# Mutating a minibinder against a tRNA synthetase domain

The starting design is a 77-residue minibinder. Its first helix, first strand and nearby loops rest against target helices and loops, while its fourth strand pairs with a strand near the target's N-terminus. The target is an aminoacyl-tRNA synthetase class I anticodon-binding domain-containing protein from Candidatus Levybacteria.

Target sequence: MIRLAQSRMRKLSDFKDLVIKSPSKELSAKDKEIALKLFNKLSKLEVKQWNEEKILQTLRDIKNNEGISMKDIYFVITGREQGLPLIETMVRIEGRENILKKLQERSS

Starting binder: GYLEISDRLRDAGFLPFQGFDDDDPDTVILAVVPKDNLDELVGLVAMKMDGDDADAVAYLNEDADEDNIEALAEALQ

Here is the predicted structure of the unmutated complex.
Amino acid sequence: MIRLAQSRMRKLSDFKDLVIKSPSKELSAKDKEIALKLFNKLSKLEVKQWNEEKILQTLRDIKNNEGISMKDIYFVITGREQGLPLIETMVRIEGRENILKKLQERSS
Amino acid sequence: GYLEISDRLRDAGFLPFQGFDDDDPDTVILAVVPKDNLDELVGLVAMKMDGDDADAVAYLNEDADEDNIEALAEALQ
Repeated sequence: MIRLAQSRMRKLSDFKDLVIKSPSKELSAKDKEIALKLFNKLSKLEVKQWNEEKILQTLRDIKNNEGISMKDIYFVITGREQGLPLIETMVRIEGRENILKKLQERSS
Repeated sequence: GYLEISDRLRDAGFLPFQGFDDDDPDTVILAVVPKDNLDELVGLVAMKMDGDDADAVAYLNEDADEDNIEALAEALQ
């Protein structure tokens, strides 16, 4: 699976700095609309359905049905453009109640 | 896929950080660092969260520690 490693070295260094040091940013009106859509779909998942596979599939469905990019989904959920992995954040770090509470707050 | 690659990275002693391609907001880029040295970029993995492993590309940082480079390459086999 190793491809083009040397031709991408400068981009690799820049990307690491952005990912690790990314600050949080303000949500726009469009982002609040996305938060509502995410909340409406994710709140239908029961506690036992809040696992990595089900969450990932739910986000894929929202992306495909609503035309929302994964970058926008990441930003609305985390408040950042990059950082910790999205699925791990939703399932292992924050959990269902914290994520739903944030989405509800961000949709208003 | 994405979850399997993420699990392999963690099992091999790495921590992925997630960002996105500048030109394609659906392409995820995982910046791979050792859990015990967050300043060492070992590699990047570019993929789609809803895509196949066949579309994933890994880039190894030749300036990183050789043992970490080998471990990352092995984890991504």

All structures and outcomes here are computed, and none has been tested experimentally. Each variant mutates the running best, initially the starting design, and is compared with it.

## 1. F20Y+D63E

The binder's F20 packs against target M70, K71 and Y74, while its loop residue D63 has no steady partner. Should F20Y+D63E be a priority to make?

No, predicted binding falls sharply, and the model cannot place the binder confidently. Tyrosine's added hydroxyl may fit poorly in a snug, largely nonpolar site, though D63E could contribute.

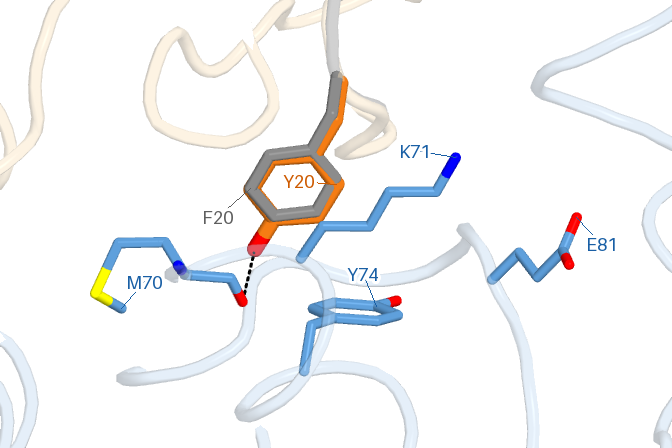
F20Y beside target M70, K71, Y74 and E81, with the old side chain gray, the new one orange and target residues blue. The close-ups each come from a single predicted structure, whose polar contacts are dashed; the discussion ignores those that don't recur across predictions.

## 2. L3K+I29M

L3, in the binder's first helix, lies against target E52, E53, L56 and I87. Its strand residue I29 touches target F15. Would L3K+I29M bind more weakly than the running best, or more strongly?

Much more weakly, the prediction says, with no reliable pose. Despite the nearby glutamates, lysine may be a poor substitute against the nonpolar target L56 and I87. The effect of I29M cannot be separated.

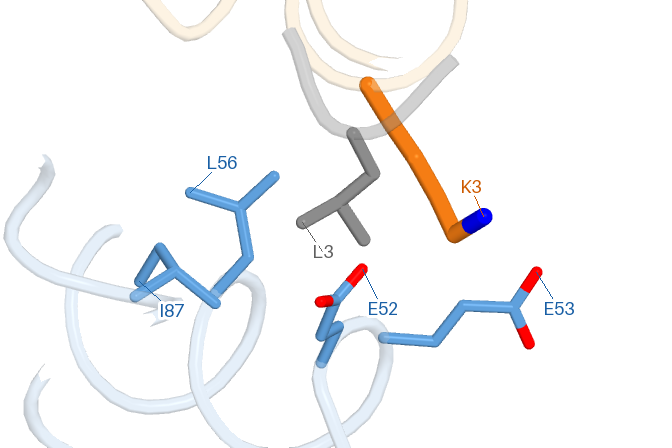
L3K with target E52, E53, L56 and I87.

## 3. R10W+L44F

The binder's helical R10 forms a salt bridge with target E88 but sits near the like-charged target R92. Its strand residue L44 touches target F15. Does R10W+L44F improve binding, or is it a liability?

It is a predicted liability. W10 finds no steady partner, and F44 rests on target M9 instead. Losing the salt bridge is a plausible cause.

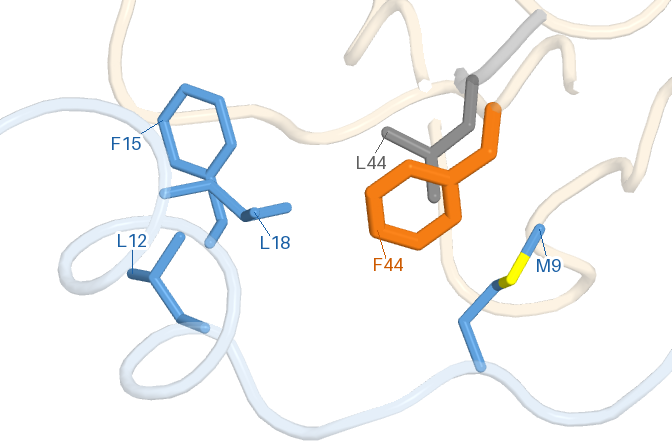
L44F with target M9, L12, F15 and L18.

## 4. S6R+D65S

Neither S6, in the binder's first helix, nor its loop residue D65 holds a steady target contact. If built, would S6R+D65S beat the running best?

Most likely, yes: it is predicted to bind better and becomes the running best. R6 forms a salt bridge with target E52, and the binder's D7 no longer sits close to that same acid. These gains probably outweigh R6's proximity to target R92. S65 remains out of contact, although its contribution is not isolated.

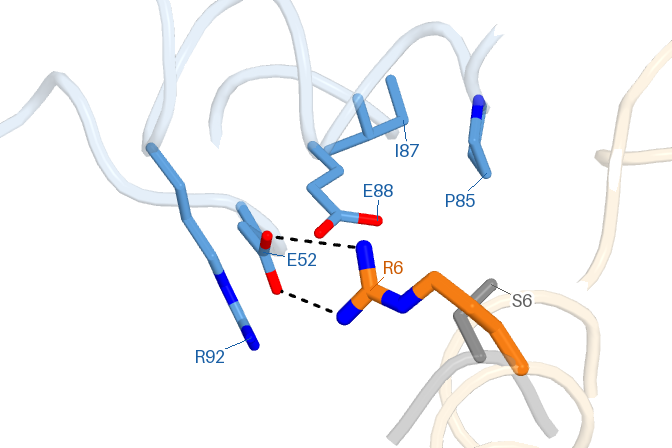
S6R with target E52, P85, I87, E88 and R92.

## 5. Q18L+L76V

Q18, on the binder's first strand, packs against target Y74 and P85, pairs backbones with target G83 and hydrogen-bonds to the backbone of target L86. L76, in the binder's second helix, touches target I2 and L4. Is Q18L+L76V bad news for binding?

Yes, very bad news in the model, which finds no convincing arrangement. Leucine cannot replace glutamine's side-chain hydrogen bonding, and the shorter valine may also lose packing.

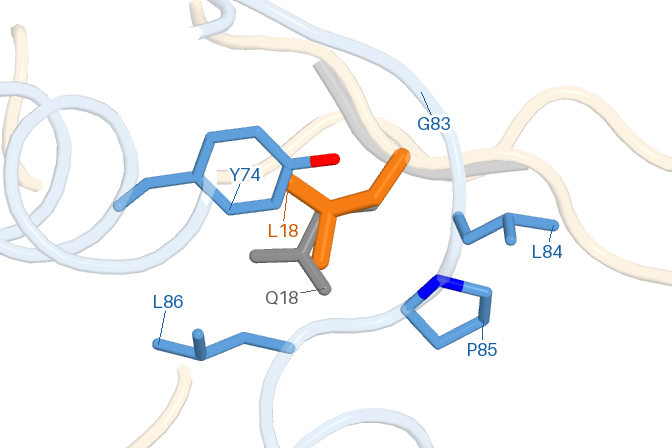
Q18L with target Y74, G83, L84, P85 and L86.

## 6. D53N+A73G

The binder's loop residue D53 grazes target M1 and I2, and its helical A73 grazes target L4. Does D53N+A73G give better affinity than the running best?

No, predicted affinity is about equal, and the pair is not kept. N53 settles against target I2, while G73 stays marginal. Both positions seem peripheral.

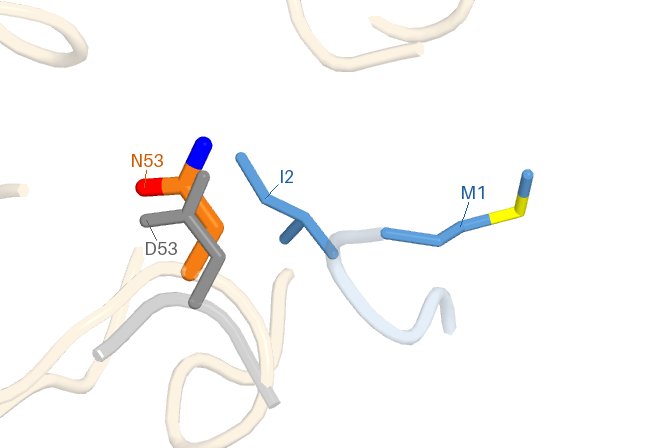
D53N with target M1 and I2.

## 7. I5Y+E40Y

I5, in the binder's first helix, rests on target I2, while its loop residue E40 has no regular partner. Does I5Y+E40Y deserve priority?

No, computed binding falls. Y5 still meets target I2 and Y40 gains nothing, so the contacts leave the decline unexplained.

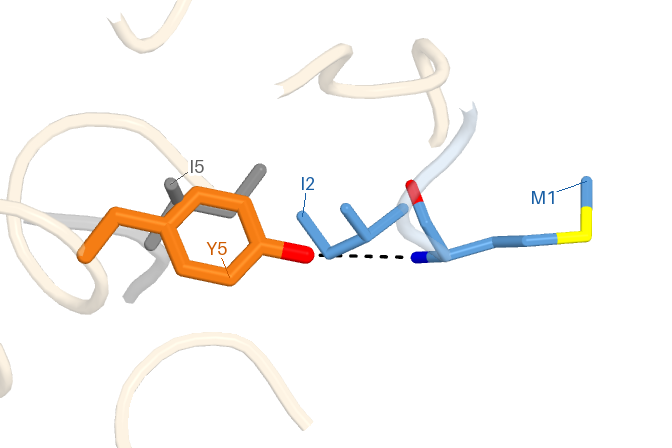
I5Y with target M1 and I2.

## 8. F20L+L38V

The binder's F20 sits against target M70, K71 and Y74, and its loop residue L38 only brushes target K16. Would F20L+L38V bind more weakly or more strongly?

Far more weakly, by prediction, and its placement is uncertain. Leucine stays hydrophobic but lacks the flat ring. Together with F20Y, this suggests a site suited to phenylalanine's shape, though both variants carry a second mutation.

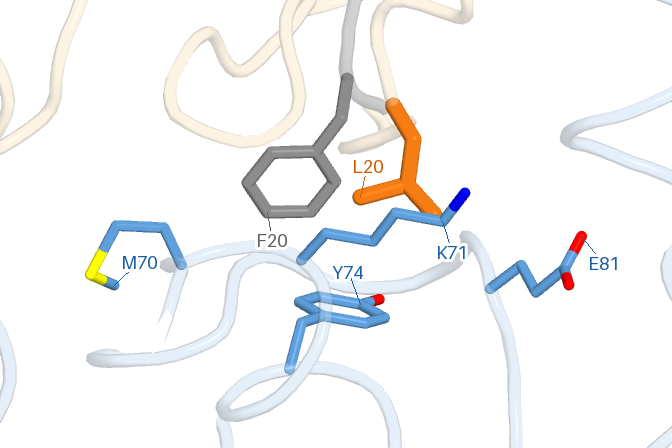
F20L with target M70, K71, Y74 and E81.

## 9. L44W+A58Q

In the running best, the binder's L44 touches target M9, and its strand residue A58 makes backbone hydrogen bonds with target R3 and A5. Is L44W+A58Q an improvement or a liability?

Neither: it is predicted to be neutral and is not kept. W44 reaches target R8 and M9, while Q58 retains the backbone bonds and touches target L4. Elsewhere, binder D22 forms a salt bridge with target R10, and binder L41 meets target F15. Extra contacts need not bring a benefit. The apparent tolerance of bulk at 44 also points toward R10W as the problem in variant 3.

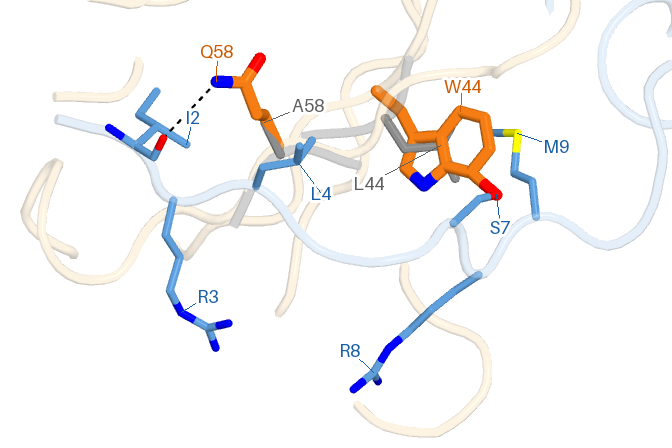
A58Q and L44W with target I2, R3, L4, S7, R8 and M9.

## 10. R6H+D26Q

The binder's R6 pairs with target E52. Its loop residue D26 lies against target K63 and S69 and hydrogen-bonds to the backbone of target M70. Would R6H+D26Q, once built, outdo the running best?

Probably not; it falls short in the model. Q26 keeps those contacts and adds a hydrogen bond to the backbone of target I68. H6, however, touches target P85 instead of bridging to E52, and binder D7 loses its salt bridge with target R92. The lost arginine is the likelier cause.

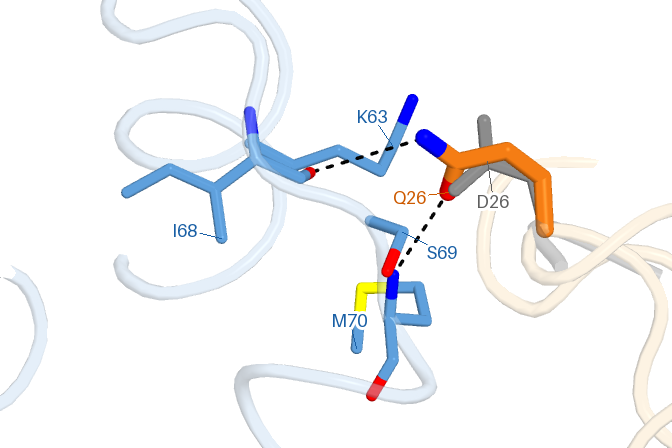
D26Q with target K63, I68, S69 and M70.

## 11. L3I+E62D

The binder's L3 contacts target E52, E53, L56 and I87. Its loop residue E62 packs against target S7 and R8, pairing backbones with S7. Is L3I+E62D bad news?

Yes, predicted binding declines. I3 misses target I87, and D62 trades the old contacts for a hydrogen bond to target Q6. Either isoleucine's different branching or the shorter acid could be responsible.

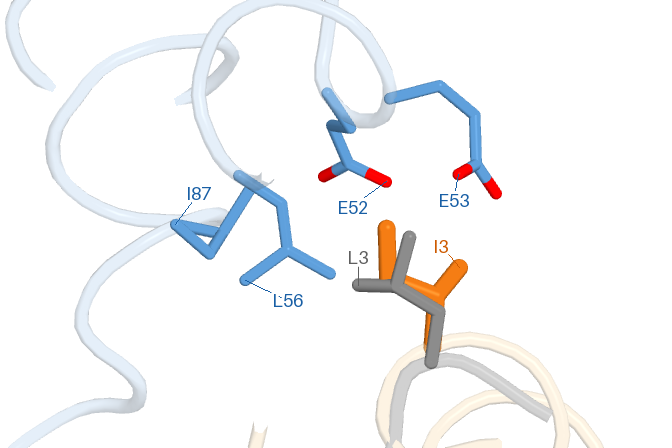
L3I with target E52, E53, L56 and I87.

## 12. L3W+R6N

On the binder's first helix, L3 packs against the patch around target L56 and R6 forms its salt bridge with target E52. Does L3W+R6N give better affinity?

No, modelled affinity is far poorer. W3 touches only target E52, and N6 only target P85. Binder Y2 and M49 gain contacts with target L86, as does binder P16 with target P85, but M49 loses its backbone hydrogen bond to target R60. Tryptophan may be too bulky to seat, compounding the missing salt bridge.

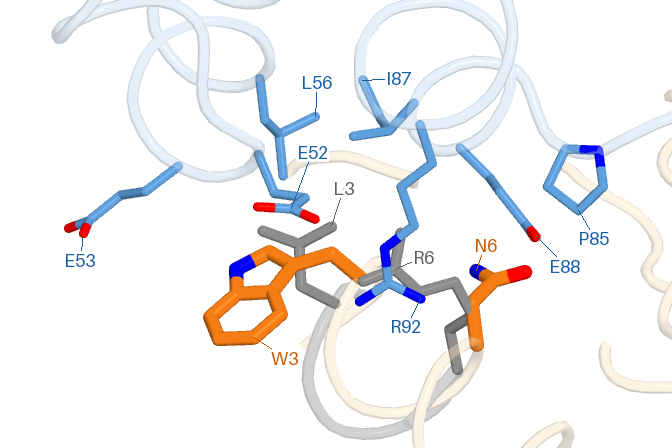
L3W and R6N with target E52, E53, L56, P85, I87, E88 and R92.

## 13. Q18I+E40F

The binder's Q18 hydrogen-bonds to the backbone at target G83 and L86, while its E40 has no lasting contact. Should Q18I+E40F be prioritized?

No, predicted binding drops steeply, leaving no trustworthy pose. As with Q18L, a nonpolar side chain may leave the target's backbone without a polar partner, though E40F could share the blame.

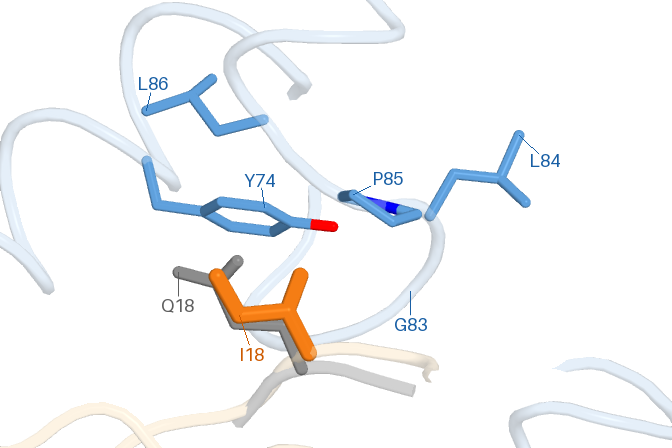
Q18I with target Y74, G83, L84, P85 and L86.

## 14. L3H+Y59W

The binder's L3 sits against target E52, E53, L56 and I87, and Y59, on its fourth strand, touches target A5. Would L3H+Y59W be the weaker or the stronger binder?

Much the weaker, as computed, with no dependable placement. Polar, acid-adjacent or not, every replacement for L3 has come with a decline, suggesting that leucine's size and shape suit this patch. Tryptophan might also crowd the paired strands.

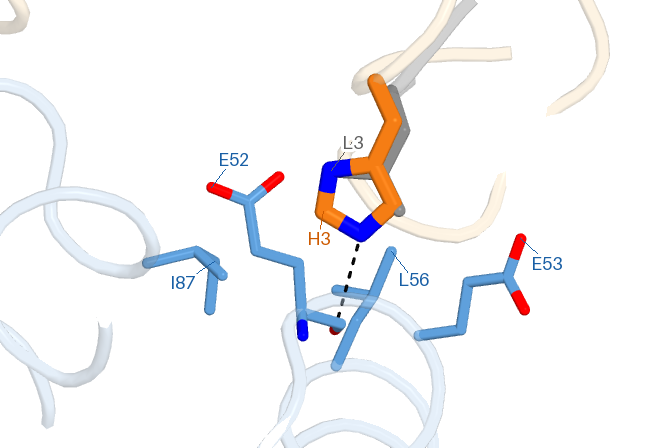
L3H with target E52, E53, L56 and I87.

## 15. P25L+Q77F

The binder's loop residue P25 rests on target S69 and K71, sharing a backbone hydrogen bond with K71. Its terminal Q77 skims target M1. Does P25L+Q77F help or hinder?

It is predicted to hinder greatly. Yet L25 keeps proline's contacts, F77 packs against target I2, R3 and L4, and other binder residues gain contacts with target A5 and L12. The contacts do not explain the result; perhaps proline's rigidity holds the loop in shape.

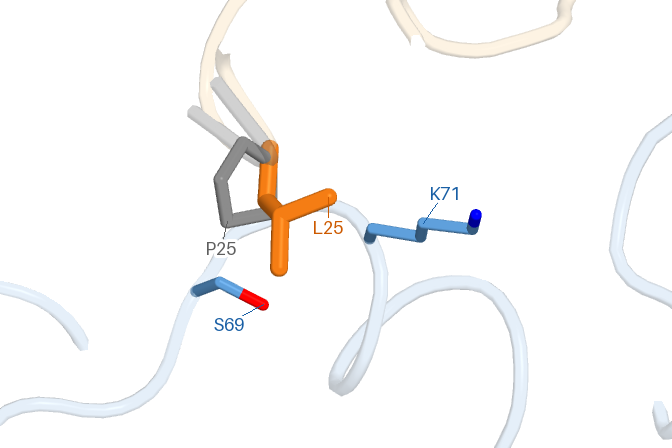
P25L with target S69 and K71.

## 16. P16E+D26N

P16, on the binder's first strand, lightly touches target P85. Its D26 meets target K63 and S69 and hydrogen-bonds to the backbone of target M70. If made, would P16E+D26N beat the running best?

Most likely, yes: predicted binding improves, and both mutations are kept. E16 packs against target P85, despite approaching the like-charged target E88, and N26 preserves aspartate's contacts. Binder R6 is no longer close to target R92, but binder D7 loses its salt bridge there and binder L3 loses target I87. Replacing proline may ease the strand's geometry, or removing aspartate's charge may help the acidic loop; the contacts do not decide.

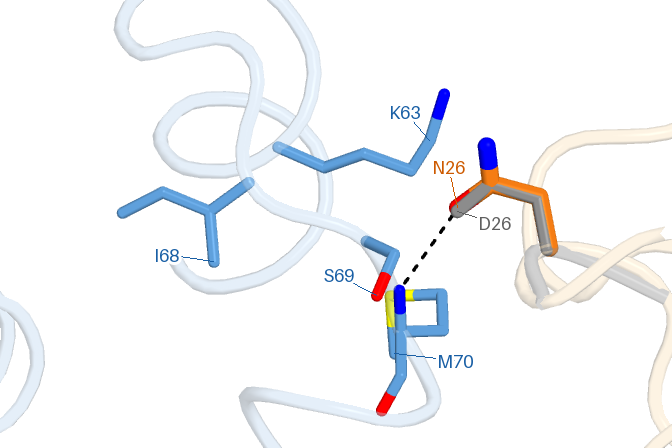
D26N with target K63, I68, S69 and M70.

## What this target wants from a binder

The best design carries S6R+P16E+D26N+D65S. It has a confidently modelled interface and is predicted to bind far better than the start.

Final binder: GYLEIRDRLRDAGFLEFQGFDDDDPNTVILAVVPKDNLDELVGLVAMKMDGDDADAVAYLNEDASEDNIEALAEALQ

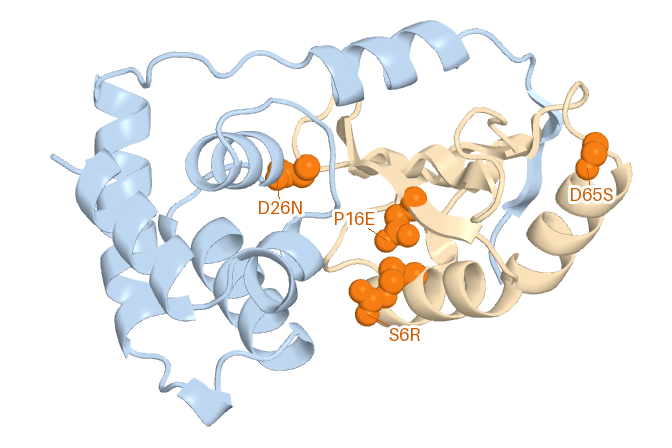
The final complex, with the target pale blue, the binder pale orange and side chains that differ from the start as orange spheres.

Because mutations came in pairs, single-position preferences are inferences. The predictions favor a binder with phenylalanine at 20 against target M70, K71 and Y74, glutamine at 18 to hydrogen-bond with the target's backbone, and leucine at 3 against target L56. They favor arginines at 6 and 10, paired with target E52 and E88. They also favor proline at 25, a small polar residue such as asparagine at 26, and glutamate over proline at 16. The final design retains backbone pairing from binder A58 and L60 to target R3, A5 and S7.

The predictions argue against nonpolar residues at 18, reshaping the side chains at 3 or 20, and giving up either arginine. Adding aromatic bulk at the edges brings no predicted gain in these variants, even when it creates new contacts.